The binder covers a patch of the target built from loops and short helical stretches. Aromatic side chains there sit close to several acidic ones, with a few greasy residues to one side, so both flat, nonpolar side chains and positive charges have something to meet. The target is the bacterial bifunctional deaminase-reductase C-terminal domain-containing protein from Bacillales, and the binder is a nanobody, a single antibody domain that makes contact mainly through three loops, CDR1 to CDR3.

Target sequence: MTMAGEAAVFLAVSLDGCIATRDDGVDWLNNVRGEGDNGYGAFYSTVDTVVMGRRTYDWMMEETDGEYPYEGKPGYVISEDRRRPTEHVSFTKSPVNLIQQLKRDGRRIWIVGGSLLIHSLLEAEEVDELILTMAPVILGDGIPLFYKSRVAQSFSLKSTRRYGDFVELHYLKEA
Starting nanobody sequence: EVQLVESGGGVVQPGGSLRLSCVASRITKRFIAVAWYRQTPGNQRDWLATIWPRGIEQYADSVKGRFTVSRDNAKNTVYLQMNSLRPEDTALYYCRDSPHDYWGQGTLVTVSS

Computed backbone of the complex, before any changes:
């Protein structure tokens, strides 16, 4: 018997609901007082599979000089261009079908980003957890976490945690 | 399994400077988020600073302005530059890479006249 899997979003968010500046910058997180790793390690230890958009994947691989950083966790990259799998990563065009299959396989999935992938999965109601680390910053004009959607969804608060000037909000999708 | 090795500790006078290094045991490993901590005997480890991808830096109030965390990806090394050292900075210093939840042996910093 296979337990159903779960998909989670884990990321920092400004007070006004943005995940980046319009130019994809995250400098607004610089010098915000945190605490340790702001709960990243604890979350990461629960994850067995990562899913990301192609732009996020390309940026990650450039940042790491081609070394896959999620050792032991297979990755899936959403891309219009089918590419041969690497040792760690497979490519697919269909994020909703992928997430549904991974859940049937009992996987604990981290939806790494970006914003359009998260939006697509939210619209399909495939996001089970939102773990949002609220930064004490108003961006004013940034890339929103939540785009306009025709699907309303409710979440239940599981927990909150303080990390310096950050507050983590852990929400679970309502059944 | 990857081990983190801290180095660069030593004895320094008040007001002095010291640079600590944190190196992964495997050269090809790339850090994601590296945090520095320190510990005095009988106390819990105190968080000092974290460097995140894209060069984002975060500091505890007790060291902000005196300590700087930095990264050299070519050497797969994270540094803690400690300036204006005080006797209360005497401690065993550790680094920790967030994707991997383990501690090294640390490097001792002693600030005394």
């Amino acid at each position: 018997m296979t337990m159903a899997g779960e998909a989670a979003v884990f990321l920092a968010v400004s007070l006004d609901g943005c995940i980046a500046t319009r130019d994809d910058g995250v400098d607004w997180l610089n010098n915000v007082r945190g605490e340790g790793d702001n709960g990243y390690g604890a979350f990461y230890s629960t994850v067995d599979t990562v899913v990301m958009g192609r732009r996020t994947y390309d940026w990650m691989m450039e940042e790491t000089d081609g070394e896959y950083p999620y050792e032991g966790k297979p990755g899936y990259v959403i891309s219009e261009d089918r590419r041969r799998p690497t040792e760690h990563v497979s490519f697919t065009k269909s994020p909703v079908n992928l997430i549904q299959q991974l859940k049937r396989d009992g996987r604990r999935i981290w939806i790494v980003g970006g914003s359009l992938l998260i939006h697509s999965l939210l619209e399909a109601e495939e996001v089970d957890e939102l773990i949002l680390t609220m930064a004490p910053v108003i961006l004013g004009d940034g890339i929103p976490l939540f785009y306009k959607s025709r699907v309303a969804q409710s979440f239940s608060l599981k927990s909150t945690r303080r990390y310096g000037d950050f507050v983590e909000l852990h929400y679970l999708k309502e059944a | 399994e990857v081990q983190l090795v801290e180095s660069g500790g030593g004895v320094v006078q008040p007001g002095g400077s010291l640079r600590l290094s944190c190196v992964a045991s495997r050269i090809t490993k790339r850090f994601i988020a590296v945090a520095w901590y320190r510990q005095t005997p009988g106390n819990q480890r105190d968080w000092l600073a974290t460097i995140w991808p894209r060069g984002i830096e975060q500091y505890a109030d007790s060291v902000k302005g005196r300590f700087t965390v930095s990264r050299d990806n070519a050497k797969n090394t994270v540094y803690l530059q400690m300036n204006s050292l005080r006797p209360e900075d005497t401690a065993l210093y550790y680094c920790r890479d967030s994707p991997h939840d383990y501690w090294g042996q640390g490097t001792l910093v002693t600030v005394s006249s």

Residues are numbered sequentially along each chain. Structures and outcomes alike were computed, not measured: each verdict reflects how favorably a structure prediction model judged that candidate's interface.

In the starting model, the binder's Trp52 (CDR2) lay against the target's Asp37, Asn38 and Tyr40. Its neighbor Arg54 reached the backbone of Asp24 and packed against Val26 and Trp59, while Ile56 sat on Val26, Leu29 and Asn30. In CDR3, Ser98 hydrogen-bonded to Asp37 and Pro99 rested on Tyr40 and Tyr44. Each candidate below was built on the working design, meaning the best found up to that point.

The first candidate was K29Y/E57R. Lys29, in CDR1, had no steady contact with the target; Glu57, in CDR2, used its backbone to hydrogen-bond with Asn30 and Asn31. The model suggested that K29Y/E57R left affinity for the target higher than before, and it became the working design. Tyr29 now touched Glu71 lightly, and Arg57 kept both backbone bonds. These small changes do not explain the gain.

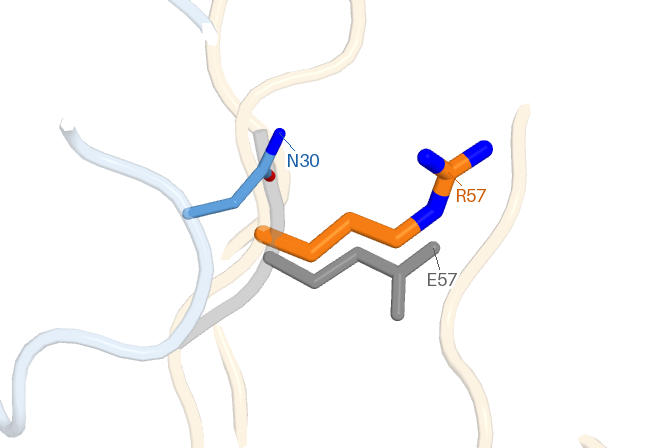
Close-up of E57R, with the target's Asn30 in blue, the old side chain in gray and the new one in orange. Dashes in these pictures mark polar contacts in a single prediction; the discussion ignores those that don't recur across predictions.

Next came P53G/Q58L, both in CDR2. Pro53 only grazed Glu63, while Gln58 hydrogen-bonded to Asn38 and packed against Phe166. The P53G/Q58L substitution was predicted to reduce affinity for the target greatly, so it was dropped. Leu58 kept Phe166 and gained Gly34 but lost the bond to Asn38, probably because its nonpolar side chain cannot form one. Trp52 also lost its contacts with Asn38 and Tyr40.

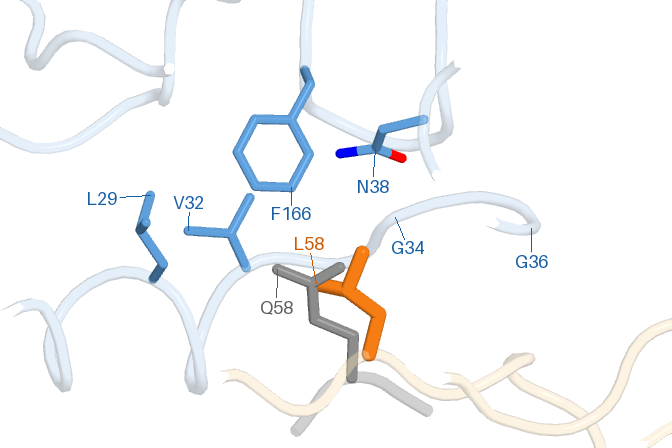
Close-up of Q58L with the target's Leu29, Val32, Gly34, Gly36, Asn38 and Phe166.

The third candidate, F31L/R57I, changed Phe31 in CDR1, which had no steady contact, and Arg57, which held Asn30 and Asn31 through its backbone. The F31L/R57I variant was predicted to gain affinity for the target, and it was carried forward. Ile57 kept the same backbone bonds, and Leu31 still touched nothing steadily. Elsewhere, Ile56 gained Asp27 and Asn30, but Arg30 lost a bond to the backbone of Thr64. With contacts both won and lost, the cause stays open.

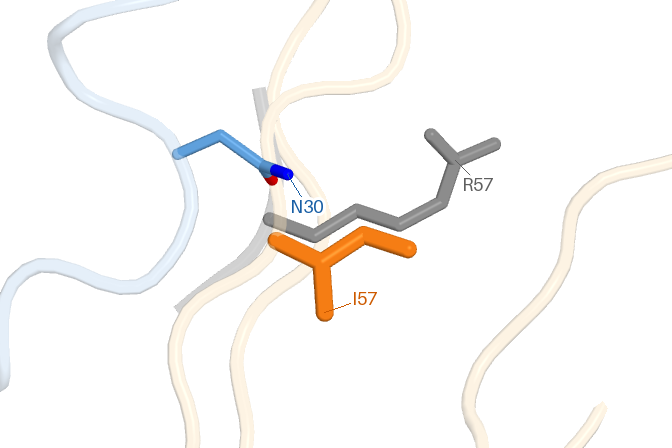
Close-up of R57I with the target's Asn30.

Four CDR2 substitutions followed together: W52E/P53S/I56M/Y59F. Trp52 packed on Asp37, Asn38 and Tyr40; Pro53 on Glu63; Ile56 on Val26, Asp27, Leu29 and Asn30. Tyr59 brushed Asn31 and Arg33. Versus the working design, the W52E/P53S/I56M/Y59F variant was predicted to be much the weaker binder, and it was set aside. The model gave no reliable placement, so new contacts cannot be read. One likely problem is that W52E swaps a broad aromatic ring for a negative charge in a spot beside Asp37.

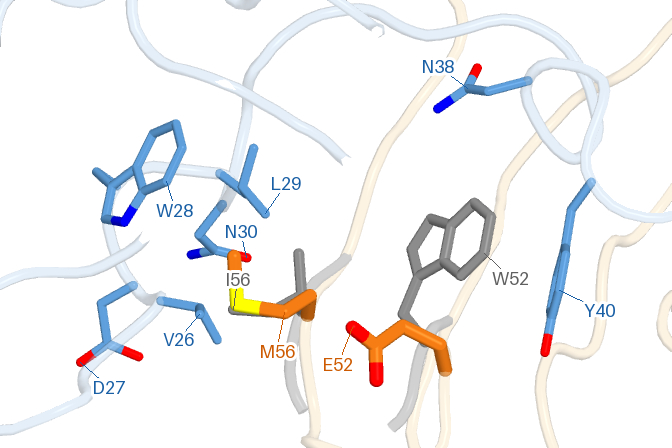
Close-up of I56M and W52E, laid onto the earlier design's pose, with the target's Val26, Asp27, Trp28, Leu29, Asn30, Asn38 and Tyr40.

The next candidate was R30Q/W52T/R54W/P99E. Arg30 (CDR1) packed on Thr64 and Glu67, and Trp52 on Asp37, Asn38 and Tyr40. Arg54 bonded to the backbone of Asp24, packed on Val26 and Trp59, and used its own backbone to reach Glu63. Pro99 lay on Tyr40 and Tyr44. The model suggested that R30Q/W52T/R54W/P99E left affinity for the target far lower than before, and the working design stood. Again the placement was too uncertain to interpret. Two positive charges facing an acidic region were gone, which may have contributed.

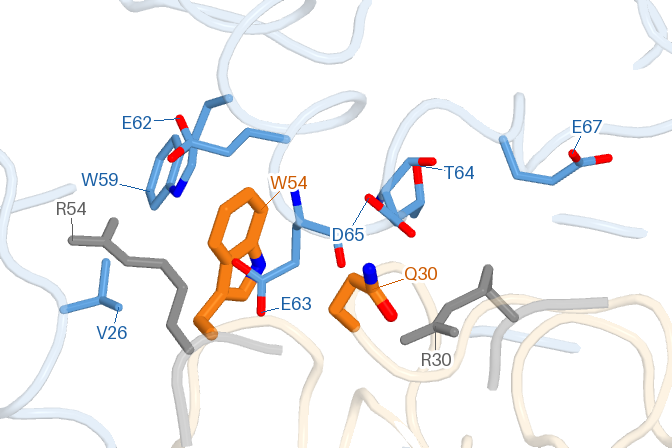
Close-up of R54W and R30Q, laid onto the earlier design's pose, with the target's Val26, Trp59, Glu62, Glu63, Thr64, Asp65 and Glu67.

Then came I32V/A33V/G55N/P99E. In CDR1, Ile32 brushed Pro69 and Ala33 had no steady contact. Gly55, in CDR2, grazed Asn30, and Pro99 packed on Tyr40 and Tyr44. The I32V/A33V/G55N/P99E substitution was predicted to enhance affinity for the target, and it became the working design. Val32 now packed on Pro69 and Val33 on Tyr40, while Asn55 still only grazed Asn30. Glu99 kept both tyrosines and added a hydrogen bond to Tyr40, which proline's side chain could not make. That bond plausibly helped, though the four changes were not separated.

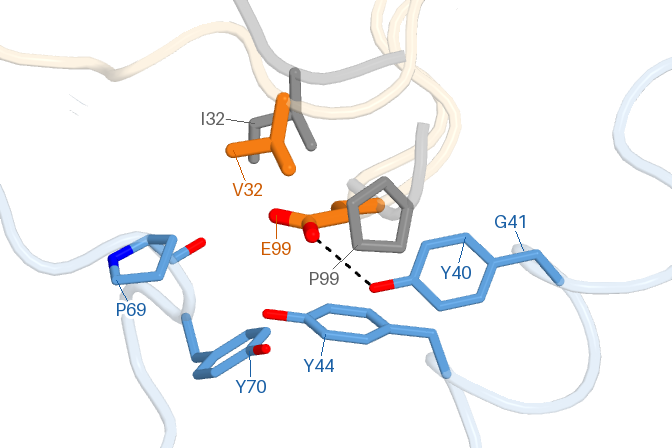
Close-up of P99E and I32V with the target's Tyr40, Gly41, Tyr44, Pro69 and Tyr70.

Y29W/I56G altered Tyr29, now packed on Glu71, and Ile56, which lay on Val26, Leu29 and Asn30. The Y29W/I56G variant was predicted to lose affinity for the target, and it was not kept. Trp29 touched Glu71 only lightly, and Gly56 kept just faint contact with Val26 and Asn30. His100, in CDR3, also lost its hold on Glu71. Glycine has no side chain to cover the greasy patch, a probable part of the loss.

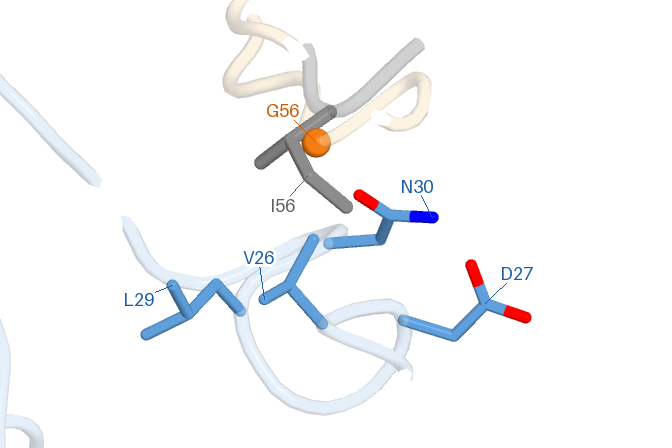
Close-up of I56G with the target's Val26, Asp27, Leu29 and Asn30.

V33R/W52P replaced Val33, which packed on Tyr40, and Trp52, which covered Asp37, Asn38 and Tyr40. Versus the working design, the V33R/W52P variant was predicted to be by far the weaker binder, and it was rejected. No dependable pose emerged to show new contacts. Proline is much smaller than tryptophan and probably could not cover the same surface.

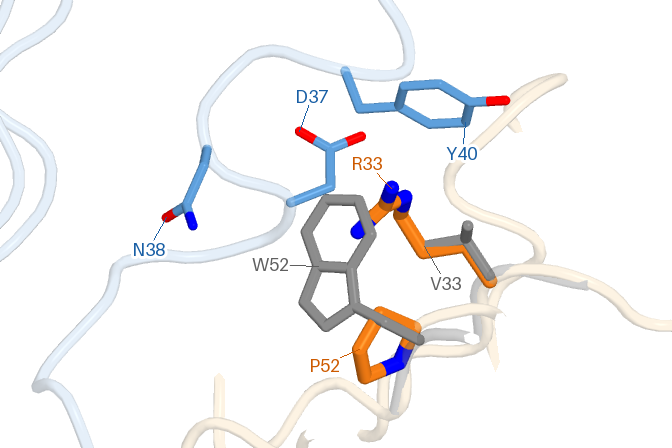
Close-up of W52P and V33R, laid onto the earlier design's pose, with the target's Asp37, Asn38 and Tyr40.

R54H/R96L/S98N/E99F came next. Arg54 held the Asp24 backbone and packed on Val26, Trp59 and Glu63. In CDR3, Arg96 formed a salt bridge with Asp37, Ser98 hydrogen-bonded to Asp37, and Glu99 bonded to Tyr40 while packing on Tyr40 and Tyr44. The model suggested that R54H/R96L/S98N/E99F left affinity for the target far lower than before, so nothing changed in the working design. His54 bonded to Trp59 and Glu63 but lost Asp24 and Val26. Phe99 gained Tyr70 yet lost its hydrogen bond, and Asn98 only brushed Asp37. Uncharged Leu96 could not keep the salt bridge, a likely contributor.

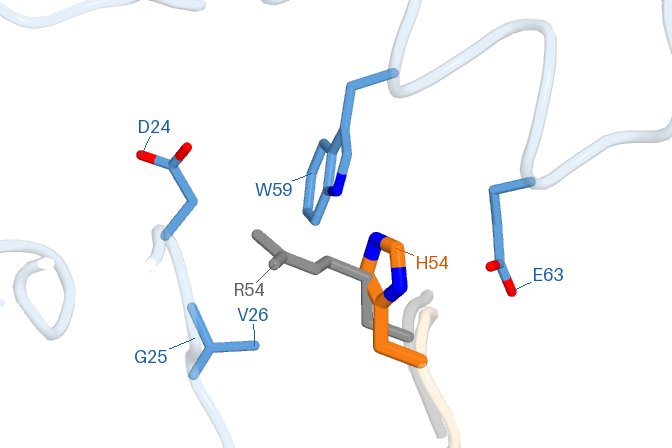
Close-up of R54H with the target's Asp24, Gly25, Val26, Trp59 and Glu63.

In T28D/I56K, Thr28 (CDR1) had no steady contact and Ile56 packed on Val26, Leu29 and Asn30. The T28D/I56K substitution was predicted to reduce affinity for the target sharply, and it was discarded. Asp28 still touched nothing steadily, and Lys56 packed on the same three residues as before. His100 lost Glu71, and Arg54 lost its packing on Glu63. Lysine's charge may be poorly suited to a spot beside Val26 and Leu29.

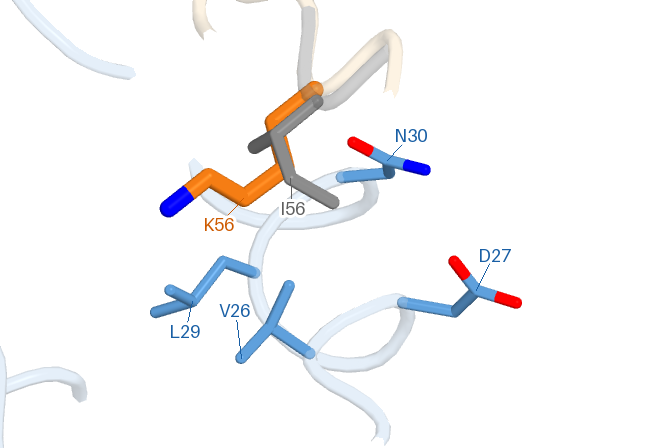
Close-up of I56K with the target's Val26, Asp27, Leu29 and Asn30.

R30Y/E99N changed Arg30, which bonded to the Thr64 backbone and packed on Thr64 and Glu67, and Glu99, which bonded to Tyr40 and packed on Tyr40 and Tyr44. The R30Y/E99N variant was predicted to keep the affinity of the working design, which therefore stayed unchanged. Tyr30 retained only Thr64. Asn99 kept all of Glu99's contacts and added a bond to the backbone of Pro69. Asparagine is also polar, which probably let it stand in for glutamate.

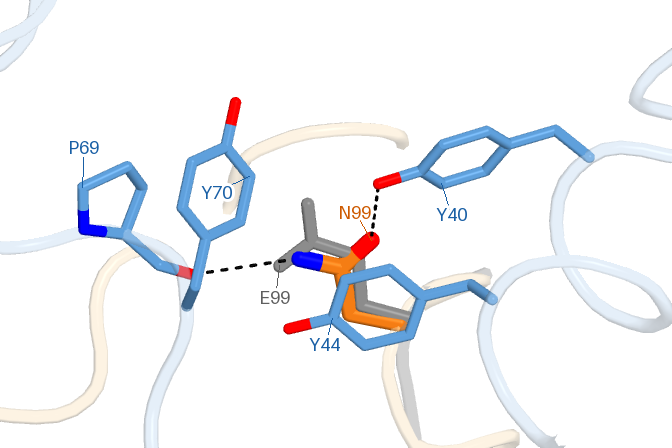
Close-up of E99N with the target's Tyr40, Tyr44, Pro69 and Tyr70.

R54V/E99V removed Arg54's links to Asp24, Val26, Trp59 and Glu63 and Glu99's bond to Tyr40, or at least put them at risk. Versus the working design, the R54V/E99V variant was predicted to be the weaker binder, and it was not adopted. Val54 kept Trp59 and Glu63 but lost Asp24 and Val26; Val99 kept only Tyr44. Arg30 gained a salt bridge with Glu67, while Arg26 lost one with Glu71. Valine's nonpolar side chain cannot replace the lost hydrogen bonds, a reasonable partial explanation.

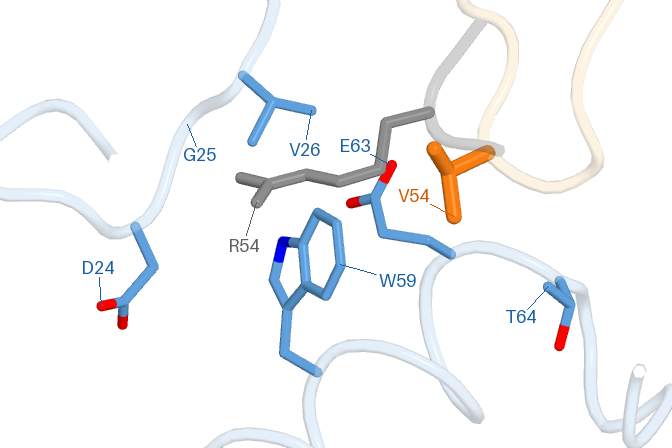
Close-up of R54V with the target's Asp24, Gly25, Val26, Trp59, Glu63 and Thr64.

Y29I/R54Y/I57L/R96L touched four positions: Tyr29 on Glu71, Arg54 on Asp24, Val26, Trp59 and Glu63, Ile57 with its backbone bonds to Asn30 and Asn31, and Arg96 in its salt bridge with Asp37. The model suggested that Y29I/R54Y/I57L/R96L left affinity for the target much lower than before, and it was dropped. Ile29 and Leu96 had no steady contact, and Tyr54 kept only Trp59 and Glu63. Leu57 preserved both backbone bonds. Losing two arginine charges near acidic residues probably hurt.

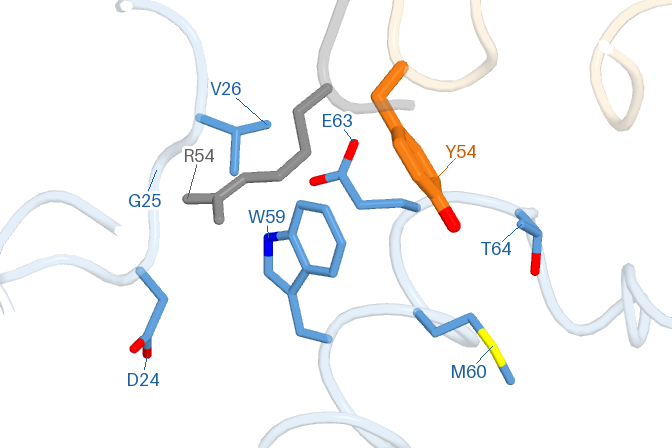
Close-up of R54Y with the target's Asp24, Gly25, Val26, Trp59, Met60, Glu63 and Thr64.

Y29R/P53F replaced Tyr29, packed on Glu71, and Pro53, packed on Met60. The Y29R/P53F substitution was predicted to reduce affinity for the target, and the working design was retained. Phe53 spread over Trp59, Met60, Pro69 and Tyr70, but Arg29 merely brushed Glu71. Val32 lost Pro69, and His100 lost its bond to the Glu71 backbone. The added aromatic contact did not pay off overall, and the contacts do not settle why.

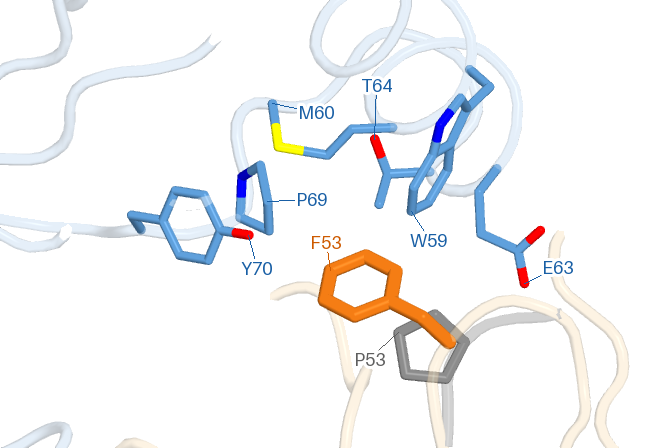
Close-up of P53F with the target's Trp59, Met60, Glu63, Thr64, Pro69 and Tyr70.

Y29F/W52H/I56L/I57S affected Tyr29 on Glu71, Trp52 on Asp37, Asn38 and Tyr40, Ile56 on Val26, Leu29 and Asn30, and Ile57 with its backbone bonds to Asn30 and Asn31. The Y29F/W52H/I56L/I57S variant was predicted to lose a great deal of affinity for the target, and it was refused. Phe29 had no steady contact, Leu56 lost Val26, and Ser57 kept only the bond to Asn30. His52 barely reached Asp37 and Asn38, perhaps because its ring is smaller than tryptophan's.

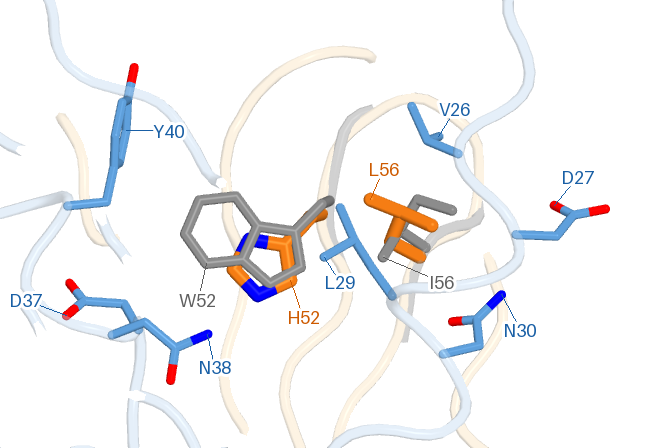
Close-up of I56L and W52H with the target's Val26, Asp27, Leu29, Asn30, Asp37, Asn38 and Tyr40.

R96E/S98L changed two CDR3 residues that met Asp37: Arg96 by a salt bridge, Ser98 by a hydrogen bond and packing. Versus the working design, the R96E/S98L variant was predicted to be far the weaker binder, and it was turned down. Glu96 had no steady contact, and Leu98 packed on Asp37 without the bond. Glutamate carries the same negative charge as Asp37, so repulsion is a likely factor.

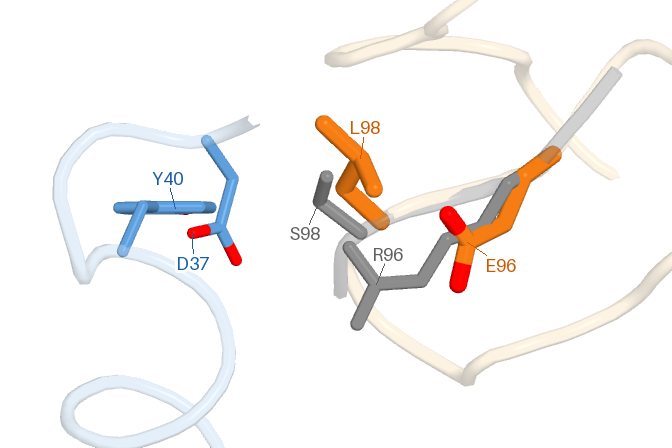
Close-up of S98L and R96E with the target's Asp37 and Tyr40.

The overall best was therefore the design that took up I32V/A33V/G55N/P99E on top of the earlier K29Y, F31L and E57I changes. Its affinity was predicted to be far higher than the starting design's.

Final nanobody sequence: EVQLVESGGGVVQPGGSLRLSCVASRITYRLVVVAWYRQTPGNQRDWLATIWPRNIIQYADSVKGRFTVSRDNAKNTVYLQMNSLRPEDTALYYCRDSEHDYWGQGTLVTVSS

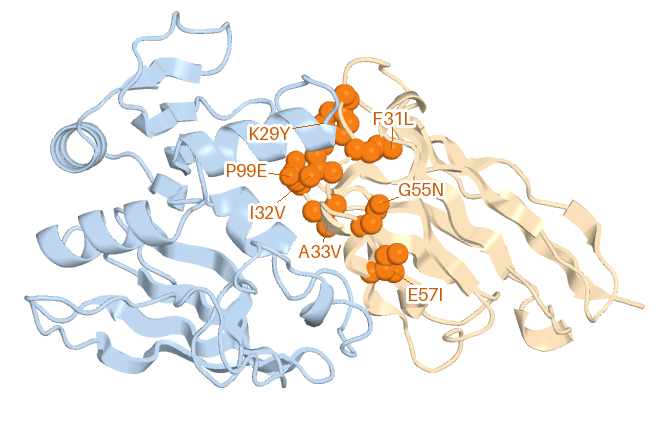
The whole final complex, with the target in pale blue, the binder in pale orange and the side chains that differ from the start as orange spheres.

The predictions favor a binder that meets this target's mix of aromatic, greasy and acidic residues with matching chemistry. Because substitutions were always tried in groups, each lesson is a tendency rather than proof.

At position 52 they favor a large aromatic, tryptophan, over Asp37, Asn38 and Tyr40; glutamate, threonine, proline and histidine all appeared in much weaker candidates. At 54 they favor arginine, which reaches Asp24 and Glu63 together; tryptophan, histidine, valine and tyrosine all came with losses. At 56 they favor isoleucine against Val26 and Leu29, with methionine, glycine, lysine and leucine all in weaker candidates.

In CDR3, they favor a positive charge at 96 and a small polar serine at 98, both facing Asp37. Position 99 seems to want a polar side chain that can bond to Tyr40: glutamate or asparagine, rather than phenylalanine or valine. In CDR1, tyrosine at 29 beside Glu71 and small, nonpolar valines at 32 and 33 belong to the best design. Position 57 looks more forgiving, since its contacts come from the backbone, although serine there lost one of them.

What to avoid, on these predictions, is removing positive charge near the acidic residues, placing negative charge beside Asp37, or shrinking the side chains that cover the aromatic and greasy patches.